Target, major ampullate spidroin 1A variant 4 from Trichonephila: MTWTARLLALTFLVVLYTPGMFSKSPNASLSSPELLNSFIVSFMNHAEETGYFSQTQLDDINIIGDAIKISADKMVRSGKSSVKNLQVLSMGFASSVAEIAVAEGGHNIDKITTAISDSLRSAFLETTGAVNPQFVNEISNLMNLPKMLEECKA

Starting binder, a 63-residue minibinder: MFKAIKRIIAYLSDLIISLIIDITSSDEDDDDKKETKEIIEVLLDFREELKKKIKEKEEKEKK

Predicted complex (target, then binder):
Amino acid sequence: MTWTARLLALTFLVVLYTPGMFSKSPNASLSSPELLNSFIVSFMNHAEETGYFSQTQLDDINIIGDAIKISADKMVRSGKSSVKNLQVLSMGFASSVAEIAVAEGGHNIDKITTAISDSLRSAFLETTGAVNPQFVNEISNLMNLPKMLEECKA
Amino acid sequence: MFKAIKRIIAYLSDLIISLIIDITSSDEDDDDKKETKEIIEVLLDFREELKKKIKEKEEKEKK
């Protein structure tokens, strides 16, 4: 698991430093604390509607969203609410949700990972007017990476 | 209780350590290091807020 965590961290770094993902398209960017909060609320509503998340999972995701909101508010108060820093928080939210999905490891893992991707697409569409396919694809890759590594070892 | 959140705190800790190793072992210019330091600060704050949330909920459950 330590090697898997390092691979996930390296994948996160590659995503954060990939040209064009965060600096290129304001249409799909969560460029303000208000948009980030609206995105999280929209994601939570869509995730709940899928019916594939347990109440424990939904409660955990809500804890993550509340922490992100508080961190974003602190950034505003300290003058550090740059688009880059808000994008880091948005990836922190989505990657934390991906960890919740992977931690289950049960029969519904494929349905839960699809529900997360669909809820992210819907949340981007509702809050920014556009789907951010690069963001959604990278989160999907994070959810699938431990599964692919286990299959290679088998 | 809060098993998944504790895993996320550990995940964030591993990510933060990886970022610190990257800037410490690299000859990158000061602008790239500044960017990575800001990412580290954001992730540290997020991790600390998660810790606060579960601490508050654990104290509430003792009542």

The site is largely helical, with nonpolar target residues such as F12, L16, I63, I64, A67, V88 and L89 alongside charged ones such as D60, K74, K84 and E99. The binder meets it with two helices, the first carrying I8, Y11 and L15, the second I39, V42, F46 and L50. All structures and binding effects here are computed, and none has been tested experimentally.

Each variant is compared with the parent, the best design up to that point. Mutations always refer to the binder.

## Variant 1

Y11T/K53R leaves predicted binding about the same. In helix 1, threonine gives up the tyrosine's packing against target L8 and S95. In helix 2, R53 loses target I63 but forms a salt bridge with target D66. The changes may offset each other, or both may matter little. The parent stays.

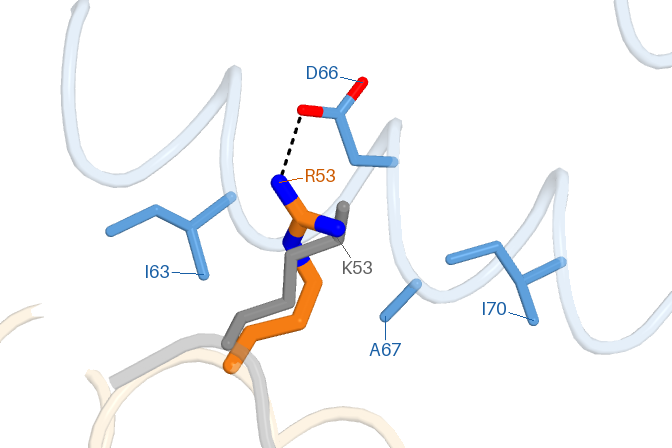
K53R near target I63, D66, A67 and I70, with the old side chain gray, the new one orange and target residues blue. Only one of the repeated predictions is pictured each time, with dashes for its possible hydrogen bonds; only those that persist from model to model count as bonds in the text.

## Variant 2

With F2W/E49A, predicted affinity is essentially unchanged, and neither mutation is kept. Tryptophan in the N-terminal loop rests on target I63 as phenylalanine did. A49 still touches target A67 and I70 but cannot pair with target K74, suggesting that this salt bridge is dispensable.

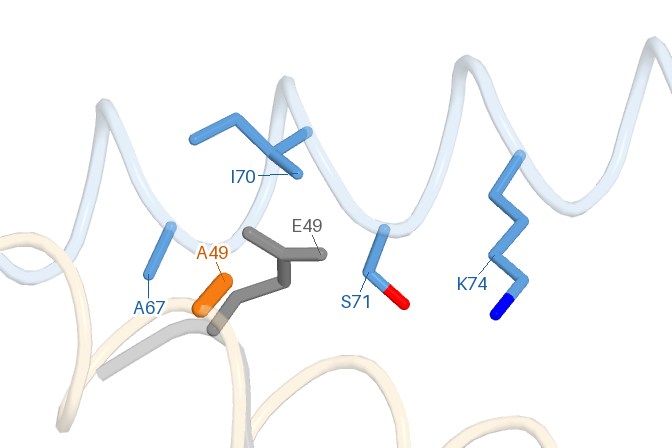
E49A beside target A67, I70, S71 and K74.

## Variant 3

L15A/E49D is predicted to bind about as tightly as the parent, which stays. A15 keeps target A9 but no longer reaches target F12. D49 retains the salt bridge to target K74 and gains hydrogen bonds to target S71, while binder D45 loses its bonds to both. One aspartate seems simply to take over from another.

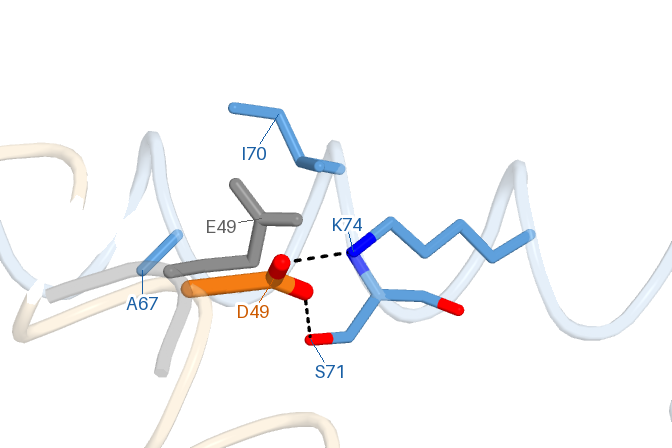
E49D with target A67, I70, S71 and K74.

## Variant 4

Predicted binding is far weaker for E35I/V42R, and the pair is dropped. No reliable complex emerges, so only the old contacts offer clues. Binder E35 pairs with target K84, which isoleucine cannot do, and V42 nestles among target M75, N85, V88 and L89. A long, charged arginine in that mostly nonpolar pocket is the likelier problem, though neither mutation is tested alone.

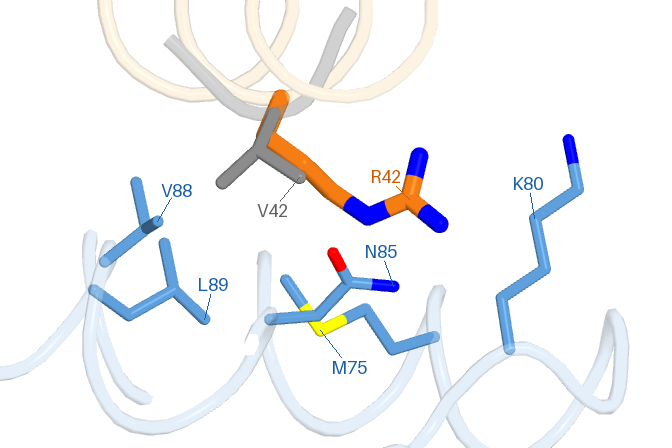
V42R and target M75, K80, N85, V88 and L89.

## Variant 5

D14N/E35Y makes no real difference to predicted affinity and is not kept. Position 14 in helix 1 only grazes the target either way. Y35 trades the salt bridge with target K84 for packing against target Y17 and K84, plus a hydrogen bond to the backbone of target L16. Position 35 apparently does not need its charge.

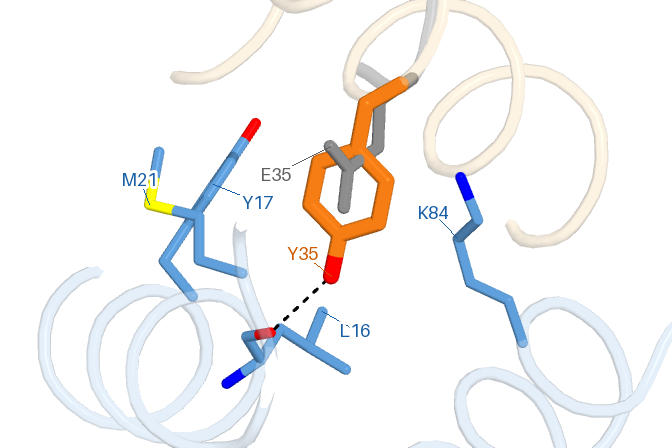
E35Y near target L16, Y17 and K84.

## Variant 6

For I8N/E38K, predicted binding holds steady, and the parent stays. I8 lies against target I64, S96, E99 and I100, whereas asparagine meets only S96, with a new hydrogen bond. That bond may make up for some lost nonpolar surface. Position 38 in helix 2 brushes target N85 with either charge.

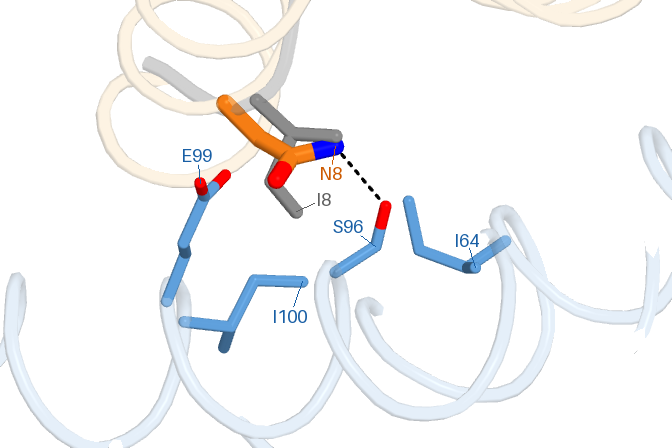
I8N among target I64, S96, E99 and I100.

## Variant 7

R7F/S18A/F46M/L50I is predicted to bind more weakly and is dropped. F7 loses the arginine's salt bridge to target E99, and A18 makes only glancing contact. The ring of F46 spans target I64, A67, I68 and G92; methionine reaches target L89 but leaves I64 and A67. I50 loses target I63. Poorer filling of this nonpolar patch is a plausible cause, but the four effects cannot be separated.

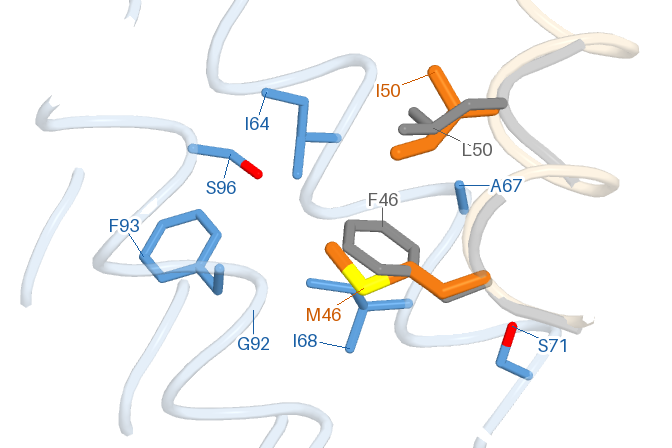
F46M/L50I with target I64, A67, I68 and G92.

## Variant 8

With I5R/V42I, predicted affinity rises. R5 in helix 1 exchanges packing on target D60, I63 and I64 for a salt bridge with D60. I42 meets the same target residues as valine (M75, N85, V88 and L89), and its extra carbon may fill the pocket more snugly. Elsewhere, binder K57 gains a salt bridge to target D59, while binder E41 loses one to target K80. Neither mutation can be credited alone, and both enter the new parent.

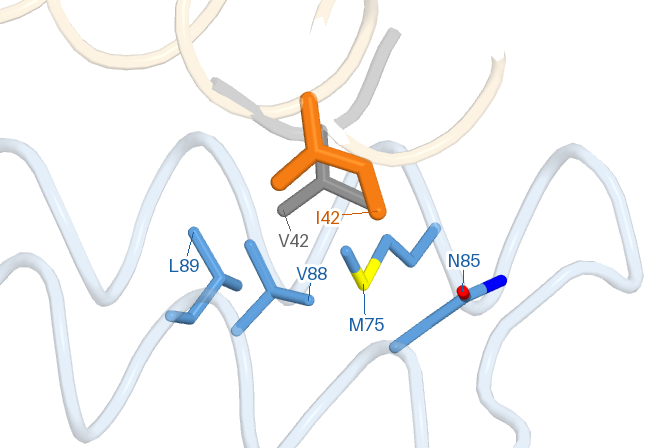
V42I among target M75, N85, V88 and L89.

## Variant 9

D22E/K53L leaves predicted affinity about level. D22 in helix 1 only skims target R6 and L13, and glutamate makes no lasting contact. L53 keeps target D66 and adds target A67 and I70. Leucine suits those nonpolar neighbors, yet the pair brings no gain and is not carried forward.

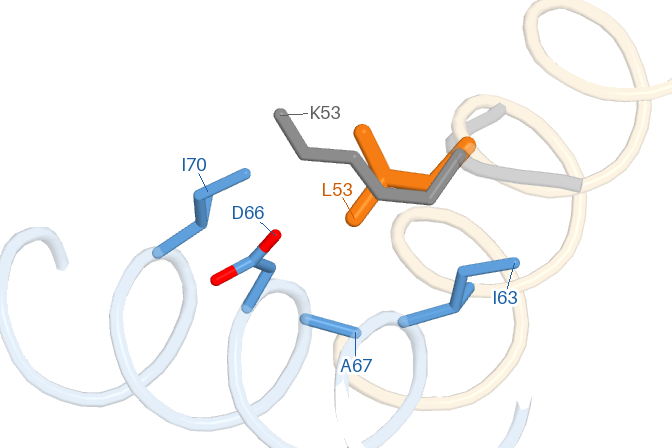
K53L beside target I63, D66, A67 and I70.

## Variant 10

R7H/I39K is predicted to bind much like the parent, which stays. H7 replaces the salt bridge to target E99 with a hydrogen bond. K39 preserves the packing on target L16 and V88 and hydrogen-bonds to the L16 backbone. Lysine's carbon chain can probably stand in for isoleucine here because its charged tip finds a partner.

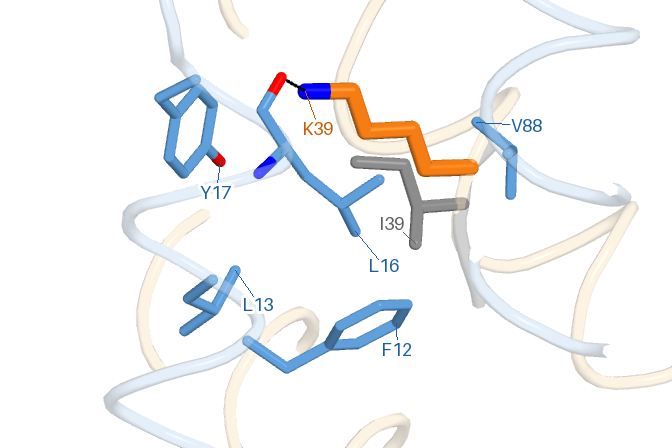
I39K near target F12, L16 and V88.

## Variant 11

Y11K/D14E produces no clear shift in predicted binding, and neither mutation is kept. K11 loses the tyrosine's contacts with target L8 and S95, stays against target E99 and hydrogen-bonds to target T4. E14 adds a hydrogen bond to target T2. As in variant 1, the ring at position 11 looks replaceable.

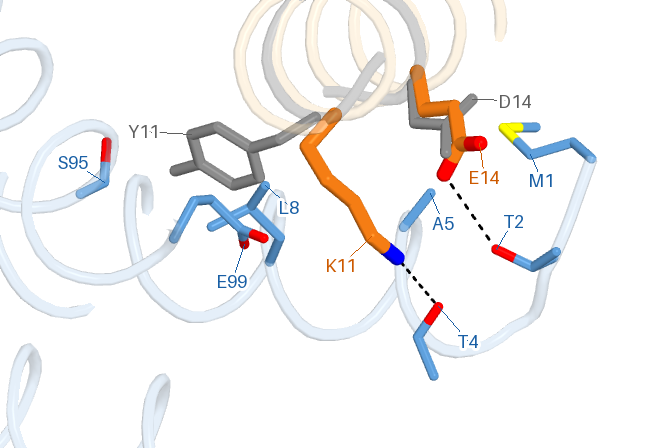
Y11K/D14E with target T2, T4, L8, S95 and E99.

## Variant 12

Predicted affinity falls with Y11K/E38Y/D45N/F46Y, so the parent stays. K11 touches only target E99, and Y38 loses a hydrogen bond to target N85. N45 gives up the aspartate's salt bridge to target K74 and hydrogen bond to target S71. Y46 gains a hydrogen bond to target S96 but loses target I64. Since Y11K was tolerated in variant 11, suspicion falls on the lost polar bonds of helix 2, or on a hydroxyl entering the largely nonpolar pocket at position 46.

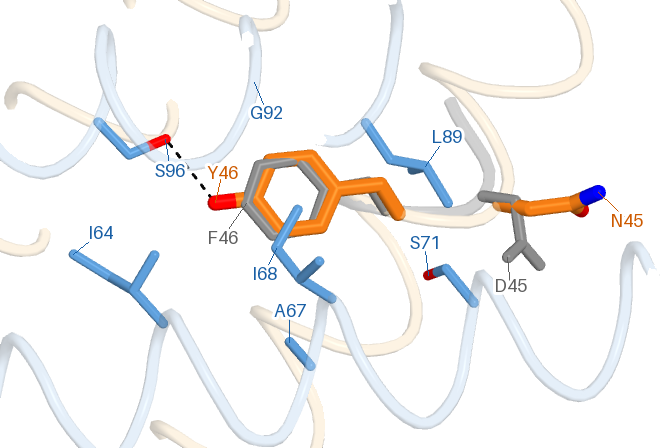
F46Y/D45N near target I64, A67, I68, S71 and S96.

## Variant 13

I8M/E49V has little effect on predicted binding and is set aside. M8 keeps target I64 and I100 but leaves target S96. V49 still packs against target A67 and I70 without the salt bridge to target K74. This agrees with variant 2, where position 49 also managed without a charge.

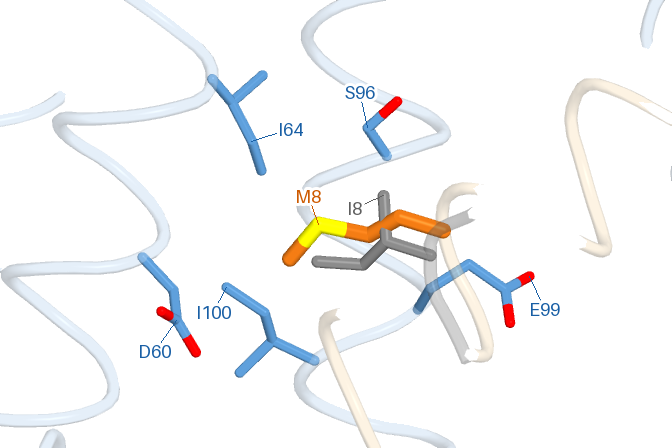
I8M among target I64, S96, E99 and I100.

## Variant 14

M1S/R5V/E28L/K53L is predicted to bind more tightly. S1 loses contact with target T56, and loop position 28 has no lasting target contact before or after. V5 exchanges the salt bridge to target D60 for packing on D60 and I63, and binder F2 returns to I63. L53 spreads from target D66 onto I63, A67 and I70.

Better nonpolar cover around target I63 may explain the gain. K53L brought no improvement alongside D22E in variant 9, however, so its share is uncertain. All four mutations pass into the new parent.

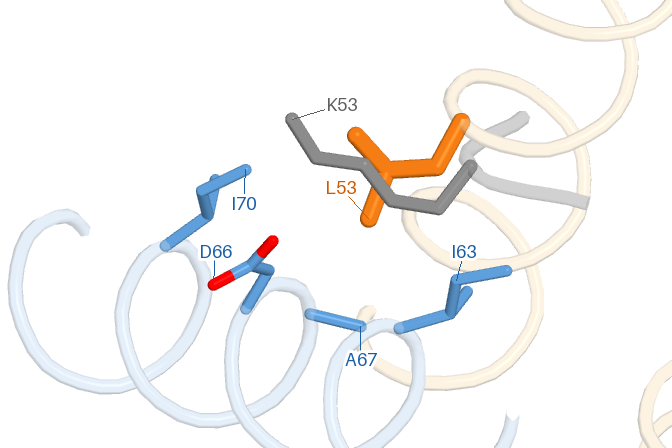
K53L with target I63, D66, A67 and I70.

## Variant 15

With E38Q/I39R, predicted affinity hardly moves, and the parent stays. Position 38 remains in faint contact with target N85. R39 packs against target F22 and V88 and, like the lysine in variant 10, hydrogen-bonds to the backbone of target L16. Long basic side chains seem to fit here without adding much.

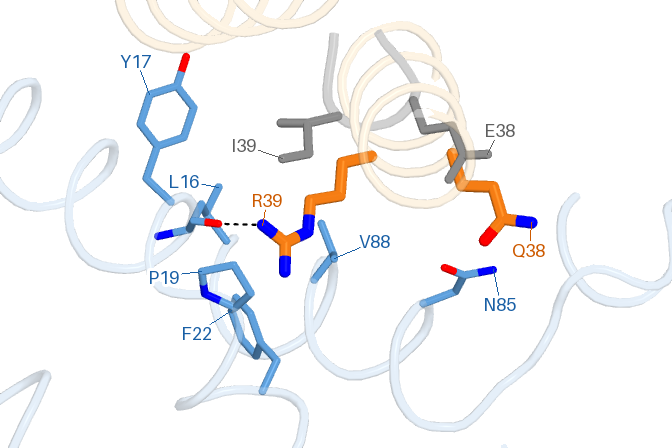
I39R/E38Q near target L16, F22, N85 and V88.

## Variant 16

R7L/Y11R/F46W/L50R makes predicted binding far weaker and is dropped. The modeled complex is too uncertain to show new contacts. In the parent, R7 pairs with target E99 and E104, Y11 hydrogen-bonds to E99, and F46 and L50 together cover target I64 and A67. Tryptophan may crowd that patch while arginine at 50 brings a charge into it, though the helix 1 mutations could also contribute.

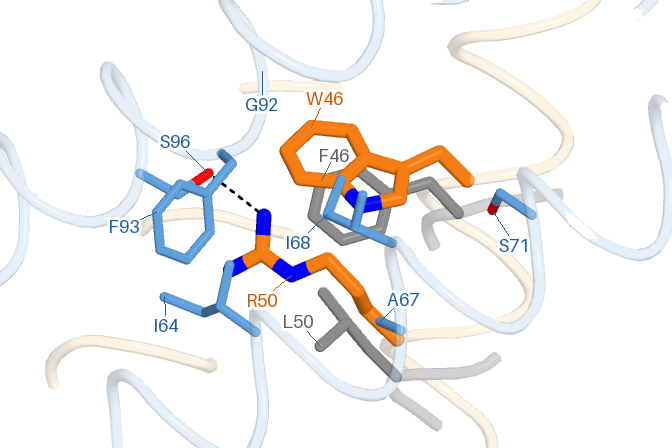
F46W/L50R and target I64, A67, I68 and G92.

## Variant 17

Predicted binding is stronger with L15A/T36I. A15 touches target L8 where leucine met target A9 and F12. In helix 2, I36 trades a hydrogen bond to target Y17 for nonpolar packing on target L13. Binder A4, R7 and E35 also pick up contacts, so the helices may settle a little differently. L15A gave no gain with E49D in variant 3, which hints at T36I or the combination without isolating either. Both join the parent.

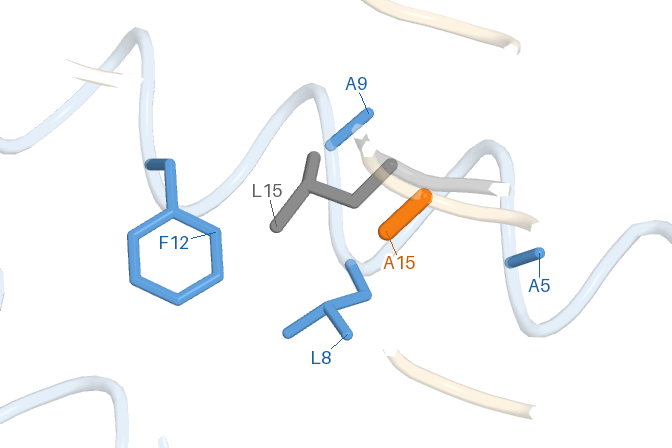
L15A near target A5, L8, A9 and F12.

## Variant 18

I39L/K57D is predicted to bind more weakly, and the parent stays. L39 touches the same target F12, L16 and V88 as isoleucine, so its contacts do not explain the loss. D57 in helix 2 loses the lysine's packing on target I63 and puts a negative charge toward an acidic stretch that includes target D59 and D60. With position 39 accepting lysine and arginine earlier, K57D is the more plausible cause, though this is an inference.

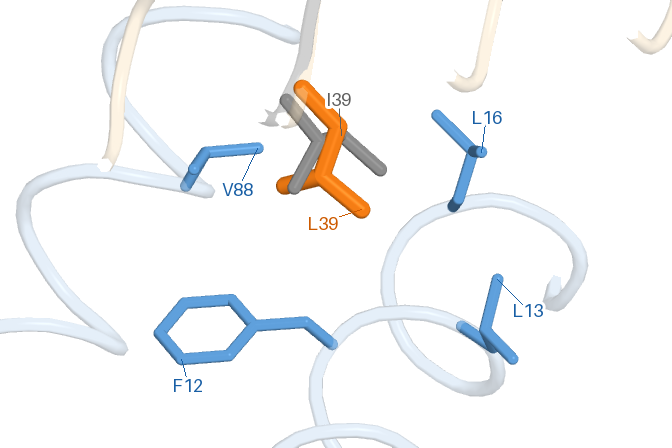
I39L among target F12, L13, L16 and V88.

## Variant 19

With I17A/L43Y/E49R/L50Y, predicted affinity falls sharply, and the set is dropped. No dependable binding arrangement emerges. In the parent, I17 has no lasting target contact, L43 rests on target F12, E49 pairs with target K74, and L50 covers target I63, I64 and A67. Tyrosines may be too bulky at 43 and 50, and R49 could repel K74, a cost that the neutral alanine and valine would not carry.

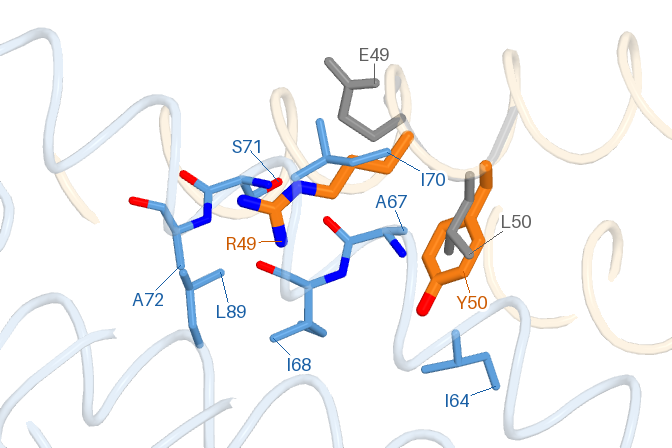
E49R/L50Y laid onto the parent's pose, near target I64, A67, I70 and S71.

## The resulting design

The best design overall is variant 17: SFKAVKRIIAYLSDAIISLIIDITSSDLDDDDKKEIKEIIEILLDFREELKKLIKEKEEKEKK

It differs from the start by M1S/I5V/L15A/E28L/T36I/V42I/K53L. Its predicted binding is far stronger than the starting binder's, and its interface is modeled with confidence.

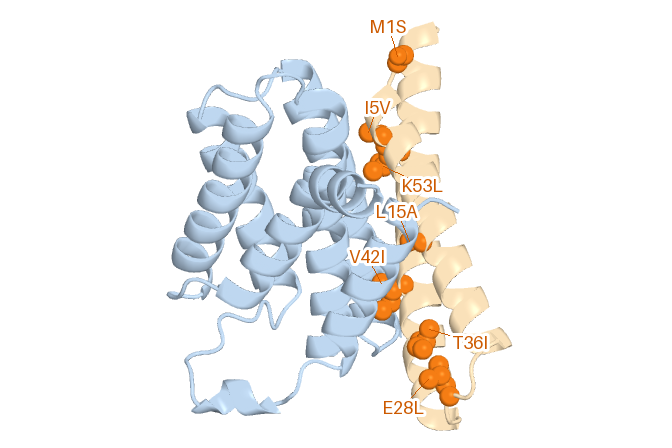
The whole final complex, with the target pale blue, the binder pale orange and side chains that differ from the start as orange spheres.

## What this target wants

The predictions favor a nonpolar strip along binder helix 2. It has isoleucine at 42 against target M75, V88 and L89, phenylalanine at 46 against target I64, A67, I68 and G92, and leucine at 50 against target I63, I64 and A67. Every variant that changes 46 or 50 has weaker predicted binding, though always with other mutations present. Binder I36 and L53 extend the strip at either end, and V5 and A15 are the small nonpolar residues on helix 1 in the best design, each introduced as part of a group.

Beside the strip, the predictions support keeping binder D45 near target S71 and K74, and lysine at 57. Binder positions 8, 11, 35, 39 and 49 touch the target but accept varied side chains, and new polar bonds there bring no clear gain. The changes to avoid are those found in the variants predicted to bind more weakly, chiefly arginine at 42 or 50, larger rings at 43, 46 or 50, a positive charge at 49 and an acid at 57.